# Mutating a nanobody against a biotin/lipoyl-containing protein

The target is a biotin/lipoyl-containing protein from Brumimicrobium mesophilum, or possibly one domain of it.

Target sequence: MFNGQTRSTDTKDNAIAVEKVVHQKVDKNNPNEVGAPLHGSLSSILVKEGDKVSKNQGLFVIEVMKMGTTICVNVDGKIKKIYIKEGTVVYNDDLIVEMQTVPTATLF

Starting nanobody, numbered sequentially along the chain: QVQLVESGGGLVRTGGSLRLSCAASGSLSDFKYFKWYRQAPGLQREWIATILRSGLTMYASSVEGRFTGSRENEETVYLYLNNLEPEDTAVYYCEVYDSRRRESYWGQGTQVTVSS

All structures here are computed, and every effect on binding is a model's judgment of the interface, not a measurement.

## 1. Lys32Arg/Glu95Trp

The starting nanobody is the initial template. Its Lys32, in CDR1, grazes target Ser44 and Glu86, while Glu95, in CDR3, forms a salt bridge with target Lys48.

The mutant is predicted to be very harmful to binding and is dropped. It has no reliable pose, but a likely cost is the salt bridge, which tryptophan cannot form.

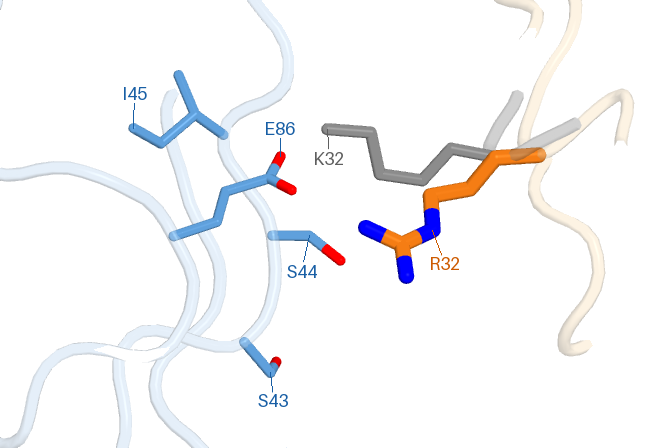
Lys32Arg near target Ser43, Ser44, Ile45 and Glu86, with the old side chain gray, the new one orange and target residues blue. Throughout, dashed lines are the polar contacts of just the one model drawn; only those that persist from model to model count as bonds in the text.

## 2. Lys32Ile/Tyr97Phe

Lys32 again gives up its light contact, and Tyr97, in CDR3, has no steady partner on the target.

Predicted binding is reduced, so the template stays. No dependable pose emerges, and the sparse original contacts do not tell whether the lost charge or the lost hydroxyl matters.

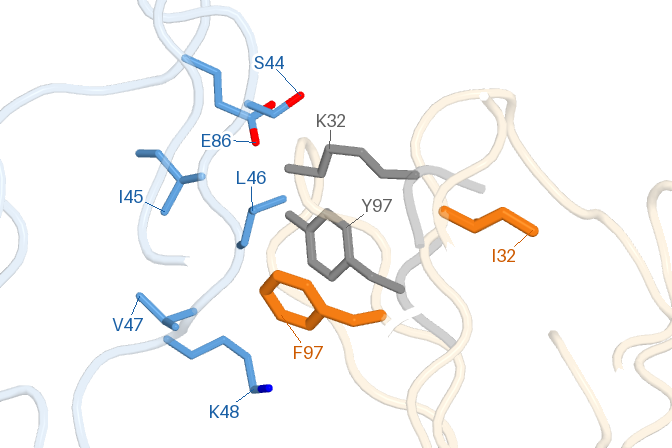
Tyr97Phe and Lys32Ile beside target Ser44 through Lys48 and Glu86.

## 3. Lys32Ser/Glu95Arg

This pair shortens Lys32 and reverses the charge of Glu95, the partner of target Lys48.

The predicted effect is strongly negative, and neither mutation is kept. The pose is uncertain, but arginine would plausibly repel the lysine that glutamate attracts. Both replacements of Glu95 remove its acid, though both also come with a change at 32.

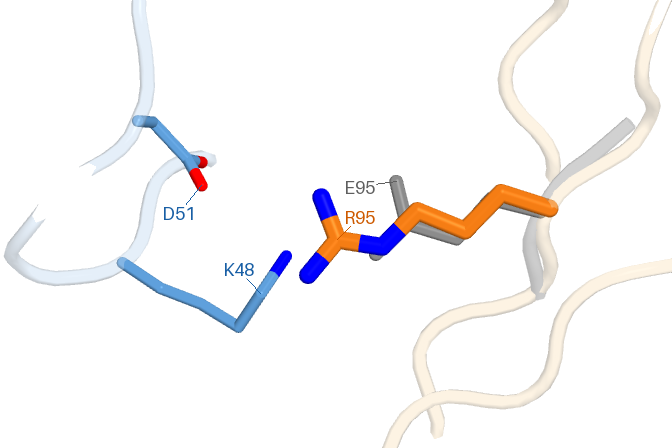
Glu95Arg near target Lys48 and Asp51.

## 4. Lys32Thr/Thr57Ile

Lys32 sits at the edge of target Ser44 and Glu86, and Thr57, in CDR2, makes no lasting contact.

The combination is computed to be unfavorable and is set aside. The model cannot place it confidently, and the old contacts offer little explanation.

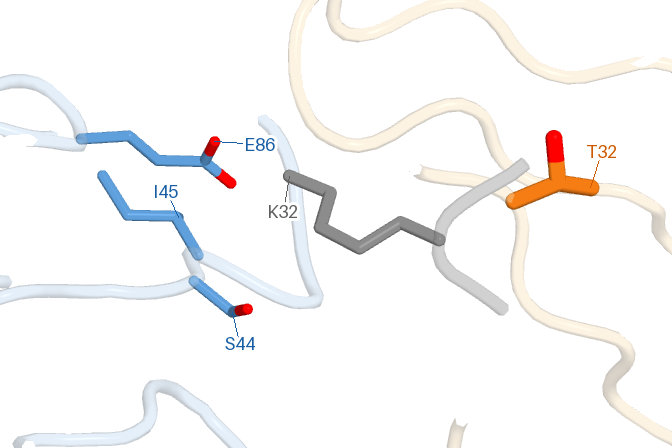
Lys32Thr near target Ser44, Ile45 and Glu86.

## 5. Met58Phe/Tyr59Phe

In CDR2, Met58 rests against target Thr70 and Tyr59 brushes target Asn56.

These mutations are predicted to impair binding and are not retained. With no settled pose, one can only suggest that a rigid ring fits against Thr70 less easily than flexible methionine. The missing hydroxyl at 59 could also contribute.

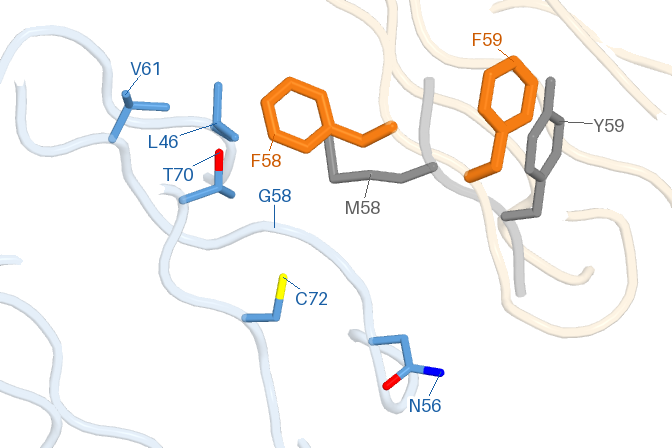
Met58Phe and Tyr59Phe with target Leu46, Asn56, Gly58, Val61, Thr70 and Cys72.

## 6. Lys32Leu/Leu52Ile

Another replacement of Lys32 accompanies a change to CDR2's Leu52, which packs against target Leu46.

Predicted binding is greatly reduced, leaving the template in place. No trustworthy pose is found. Isoleucine is as hydrophobic as leucine but branches nearer the backbone, so shape may matter here, unless the mutation at 32 is responsible.

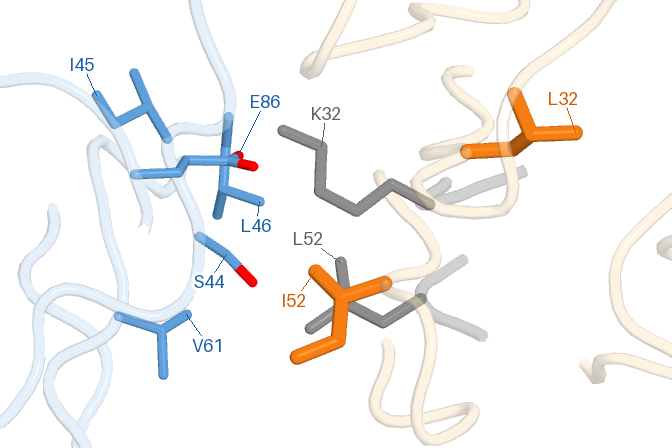
Leu52Ile and Lys32Leu near target Ser44, Ile45, Leu46, Val61 and Glu86.

## 7. Lys32Leu/Tyr33Asn

Lys32Leu now comes with a mutation of its CDR1 neighbor Tyr33, which also lies against target Leu46.

The pair is computed to be highly unfavorable and is discarded. Its placement is unresolved, but small, polar asparagine probably covers a leucine poorly compared with an aromatic ring.

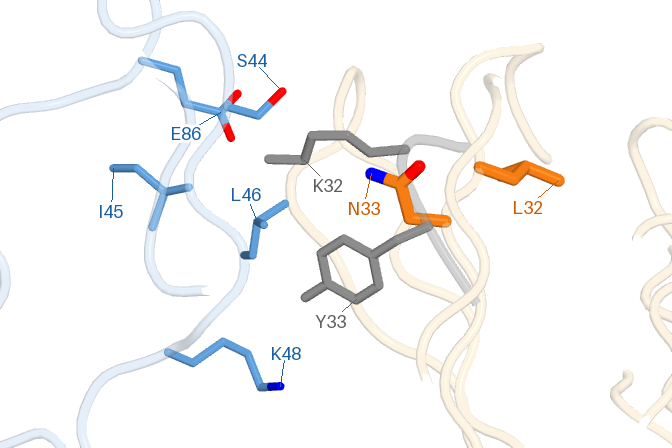
Tyr33Asn and Lys32Leu near target Ser44, Ile45, Leu46, Lys48 and Glu86.

## 8. Phe31Asn/Leu56Glu

Two hydrophobic residues become polar. Phe31, in CDR1, has no steady target contact, and Leu56, in CDR2, only skims target Thr70.

The mutant is predicted to improve binding and becomes the template. Asn31 hydrogen-bonds to target Glu86, while Glu56 still just skims Thr70. Binder Tyr33 gains packing on target Ser44, and binder Tyr97 on target Leu46 and Val47. Trading an unengaged ring for an amide beside an acidic residue is a plausible source of the gain, though neither mutation is tested alone.

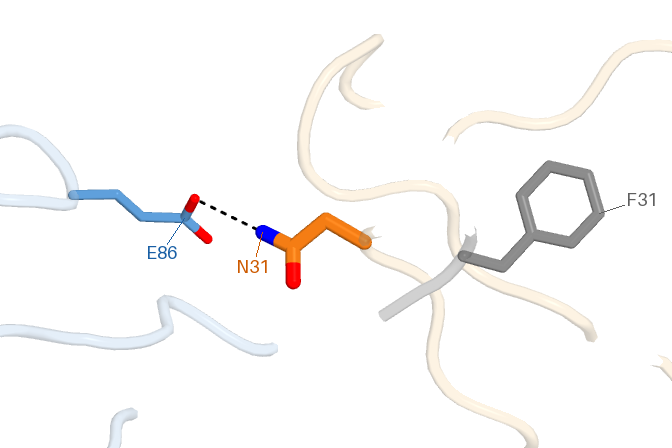
Phe31Asn and target Glu86.

## 9. Ser29Thr/Ser54Asn

Neither Ser29 in CDR1 nor Ser54 in CDR2 touches the target consistently.

Predicted binding is essentially unchanged, and the template keeps both serines. The new side chains find no partners either, which probably explains why these mild swaps are harmless.

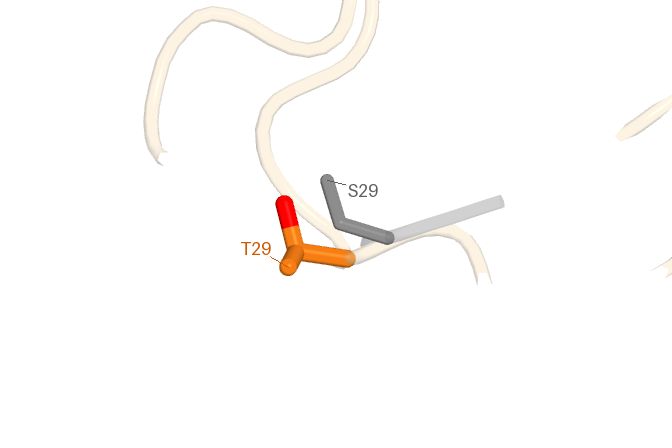
Ser29Thr, with no target residue close enough to draw.

## 10. Ser99Leu/Ser104Thr

Both CDR3 serines make hydrogen bonds, Ser99 to target Glu86 and Ser104 to target Lys48.

The mutations are predicted to impair binding severely and are rejected. There is no credible pose to inspect. Leucine cannot replace the hydroxyl at 99, and threonine keeps one at 104 but adds a methyl group that might disturb its position.

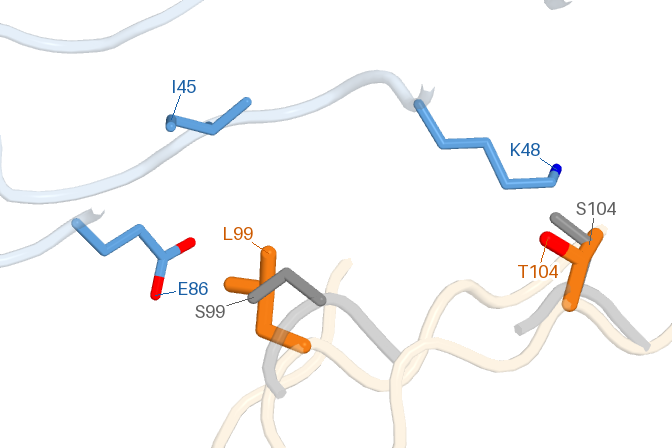
Ser99Leu and Ser104Thr with target Ile45, Lys48 and Glu86.

## 11. Glu56Pro/Tyr97Asn

Glu56 lightly touches target Thr70, and Tyr97 now lies across target Leu46, Val47 and Lys48.

The predicted effect is negative, so the template holds. Pro56 has no steady contact, and Asn97 hardly reaches Lys48. Binder Asn31 and Ser104 lose their hydrogen bonds, and Tyr33 stops packing on target Ser44. New bonds from binder Tyr33 to the target Ile45 backbone and from binder Ser61 to target Asn56 apparently do not compensate. Position 97 may suffer from surrendering its packing without finding another partner, and proline may also constrain CDR2.

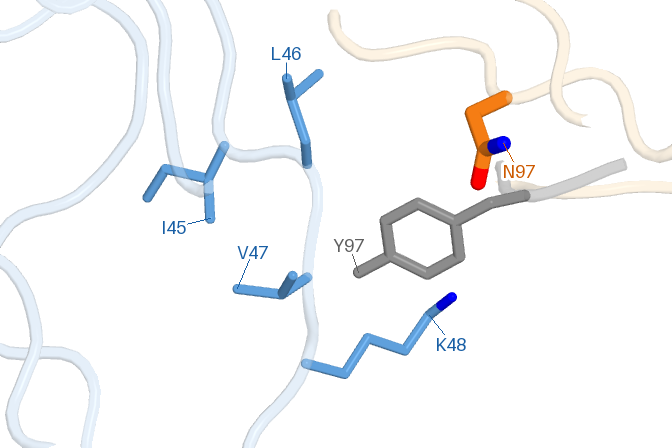
Tyr97Asn beside target Ile45, Leu46, Val47 and Lys48.

## 12. Tyr33Leu/Leu52Ala

Tyr33 hydrogen-bonds to target Ser44 and packs against it and target Leu46. Leu52 also leans on Leu46.

This mutant is predicted to be very harmful and goes no further. It yields no convincing pose. Shrinking both side chains likely uncovers Leu46, and leucine at 33 has no hydroxyl to offer.

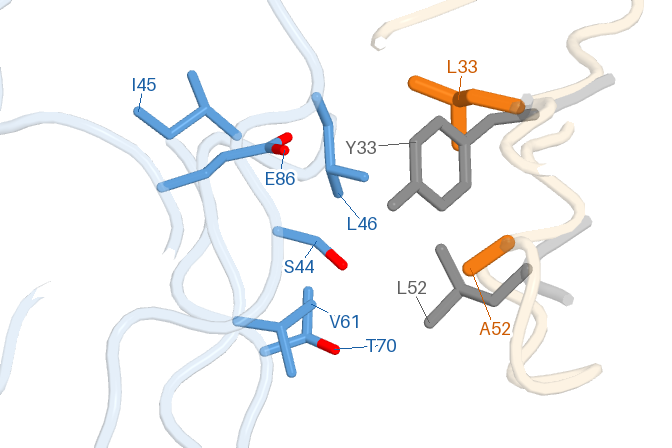
Tyr33Leu and Leu52Ala near target Ser44, Ile45, Leu46, Val61, Thr70 and Glu86.

## 13. Tyr97His/Glu103Lys

Tyr97 packs along target Leu46, Val47 and Lys48, whereas Glu103, also in CDR3, has no regular partner.

Predicted binding is greatly improved, and this mutant becomes the template. His97 leaves tyrosine's contacts behind to pack on target Glu86 and hydrogen-bond to it. Binder Asn31 switches from Glu86 to hydrogen bonds with target Ser44 and the Ser43 backbone. Binder Tyr33 bonds to the target Ile45 backbone, while framework Trp47 loses its packing on target Asn56.

Histidine's compact, polar ring may suit Glu86 in a way that phenylalanine and asparagine do not. Lys103 makes no steady contact, but its charge reversal could still contribute.

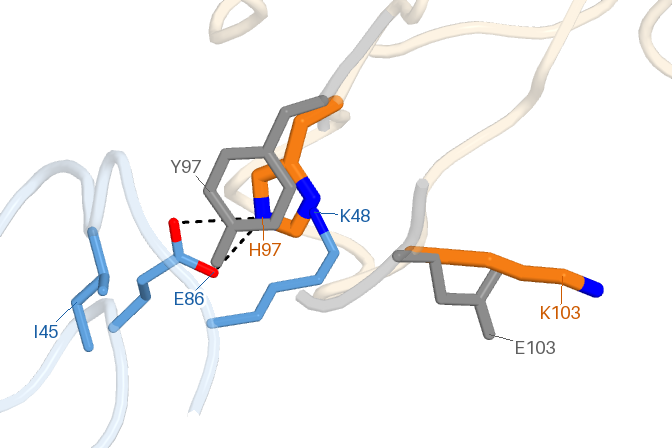
Tyr97His and Glu103Lys with target Ile45, Lys48 and Glu86.

## 14. Tyr33Phe/Arg102Ile

Tyr33 covers target Ser44, Ile45 and Leu46 and bonds to the Ile45 backbone. Arg102, in CDR3, packs on target Lys85 and Glu86 and bonds to the Glu86 backbone, despite sharing Lys85's positive charge.

The pair is computed to be strongly unfavorable and is not adopted. The pose is indeterminate. Both side chains lose their hydrogen-bonding groups, which probably outweighs any relief of charge repulsion.

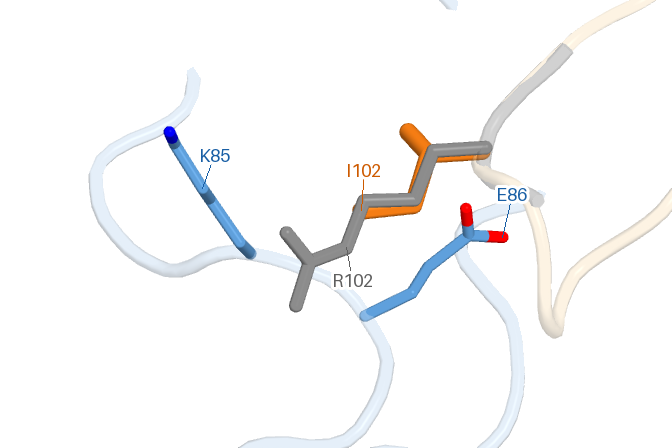
Arg102Ile near target Lys85 and Glu86.

## 15. Arg102Asn/Ser104Trp

Arg102 lies against target Lys85 and Glu86, and Ser104 hydrogen-bonds to target Lys48.

The predicted effect is sharply negative, and the template is retained. Asn102 loses steady contact, and Trp104 packs on Lys48 without the hydrogen bond. Binder Asn31 loses its bonds and Tyr33 its packing on target Ser44. In exchange, binder Lys32 reaches the target Ser43 backbone and forms a salt bridge with Glu86, and Trp47 regains target Asn56. Asparagine seems too short to stand in for arginine, and tryptophan's bulk may shift the interface.

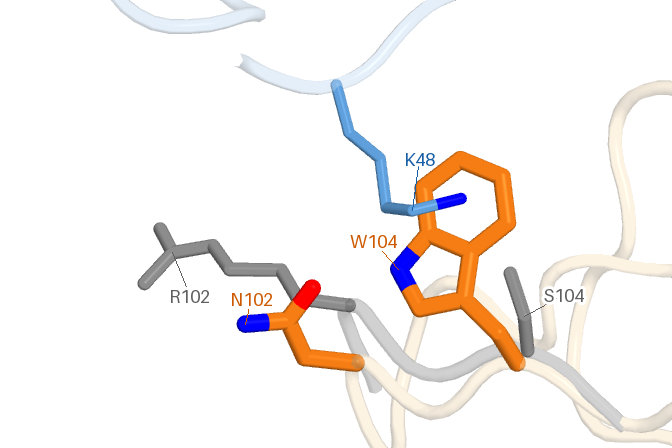
Arg102Asn and Ser104Trp with target Lys48.

## 16. Arg53Thr/Ser99Gly

Arg53, in CDR2, forms a salt bridge with target Glu63. Ser99 nestles against target Ser44 and hydrogen-bonds to it and to Glu86.

Predicted binding is much reduced, so both residues stay. No firm pose results. Threonine cannot form the salt bridge, and glycine, like leucine earlier, lacks serine's hydroxyl; either loss could be responsible.

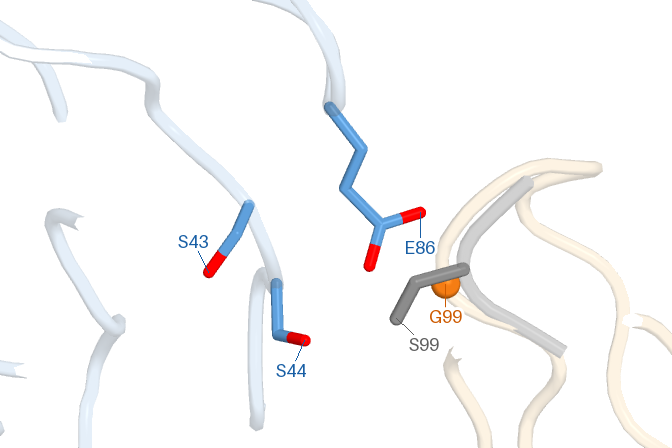
Ser99Gly near target Ser43, Ser44 and Glu86.

## 17. Tyr33Asn/Ser104Arg

Tyr33 spans target Ser44 through Leu46, and Ser104 bonds to target Lys48.

The mutant is predicted to impair binding greatly and is dropped. Asn33 retains only the packing on Leu46. Arg104 gains a salt bridge with target Asp51 but presses its positive charge against Lys48. Binder Asn31 loses its hydrogen bonds and Arg53 its salt bridge, although Trp47 recovers target Asn56. The new salt bridge seems poor compensation for the lost ring and the adjacent like charges.

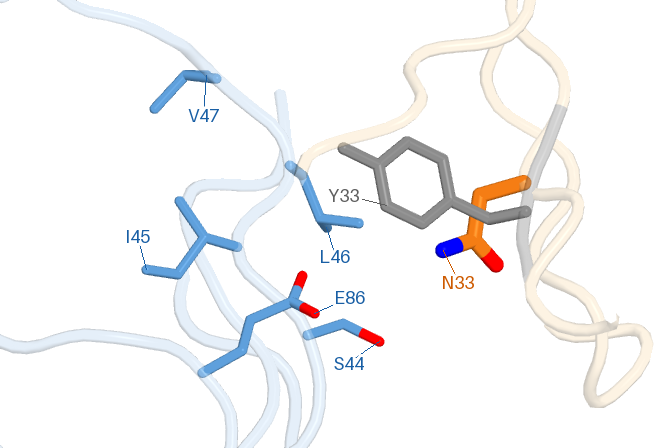
Tyr33Asn beside target Ser44, Ile45, Leu46, Val47 and Glu86.

## What this target wants from a binder

The best design is mutant 13, carrying Phe31Asn/Leu56Glu/Tyr97His/Glu103Lys. It has a confidently modelled interface and is predicted to bind far better than the starting nanobody.

Final sequence: QVQLVESGGGLVRTGGSLRLSCAASGSLSDNKYFKWYRQAPGLQREWIATILRSGETMYASSVEGRFTGSRENEETVYLYLNNLEPEDTAVYYCEVHDSRRRKSYWGQGTQVTVSS

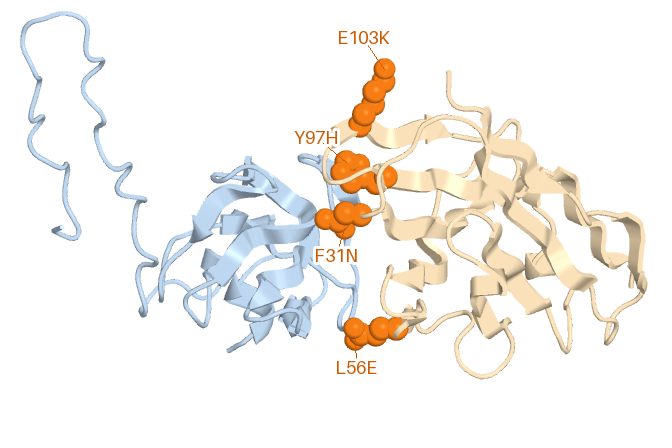
The whole final complex, with the target pale blue, the binder pale orange and side chains that differ from the start as orange spheres.

The predictions favor hydrophobic cover for target Leu46, supplied by binder Tyr33 and Leu52. Around it they favor hydrogen bonds to the target's Ser43–Ile45 strand and its Glu86 loop. Binder Asn31 and Tyr33 address the strand, His97 and the long Arg102 address Glu86, and small Ser99 links the two. Binder Lys35 adds a bond to the Leu46 backbone.

They also favor complementary charges, with binder Glu95 opposite target Lys48, assisted by the hydroxyl of Ser104, and binder Arg53 opposite target Glu63. At target Thr70, binder Met58 packs and Glu56 now makes a hydrogen bond, while framework Trp47 rests on target Ser54 and Gln57.

The predictions disfavor shrinking Tyr33 or removing its hydroxyl, reshaping Leu52, replacing the serines at 99 and 104, shortening Arg102, and placing bulk or positive charge against target Lys48. Every mutant that replaces binder Lys32 also fares worse, despite that residue's light contact. Because all mutations come in pairs, these preferences for individual positions remain inferences.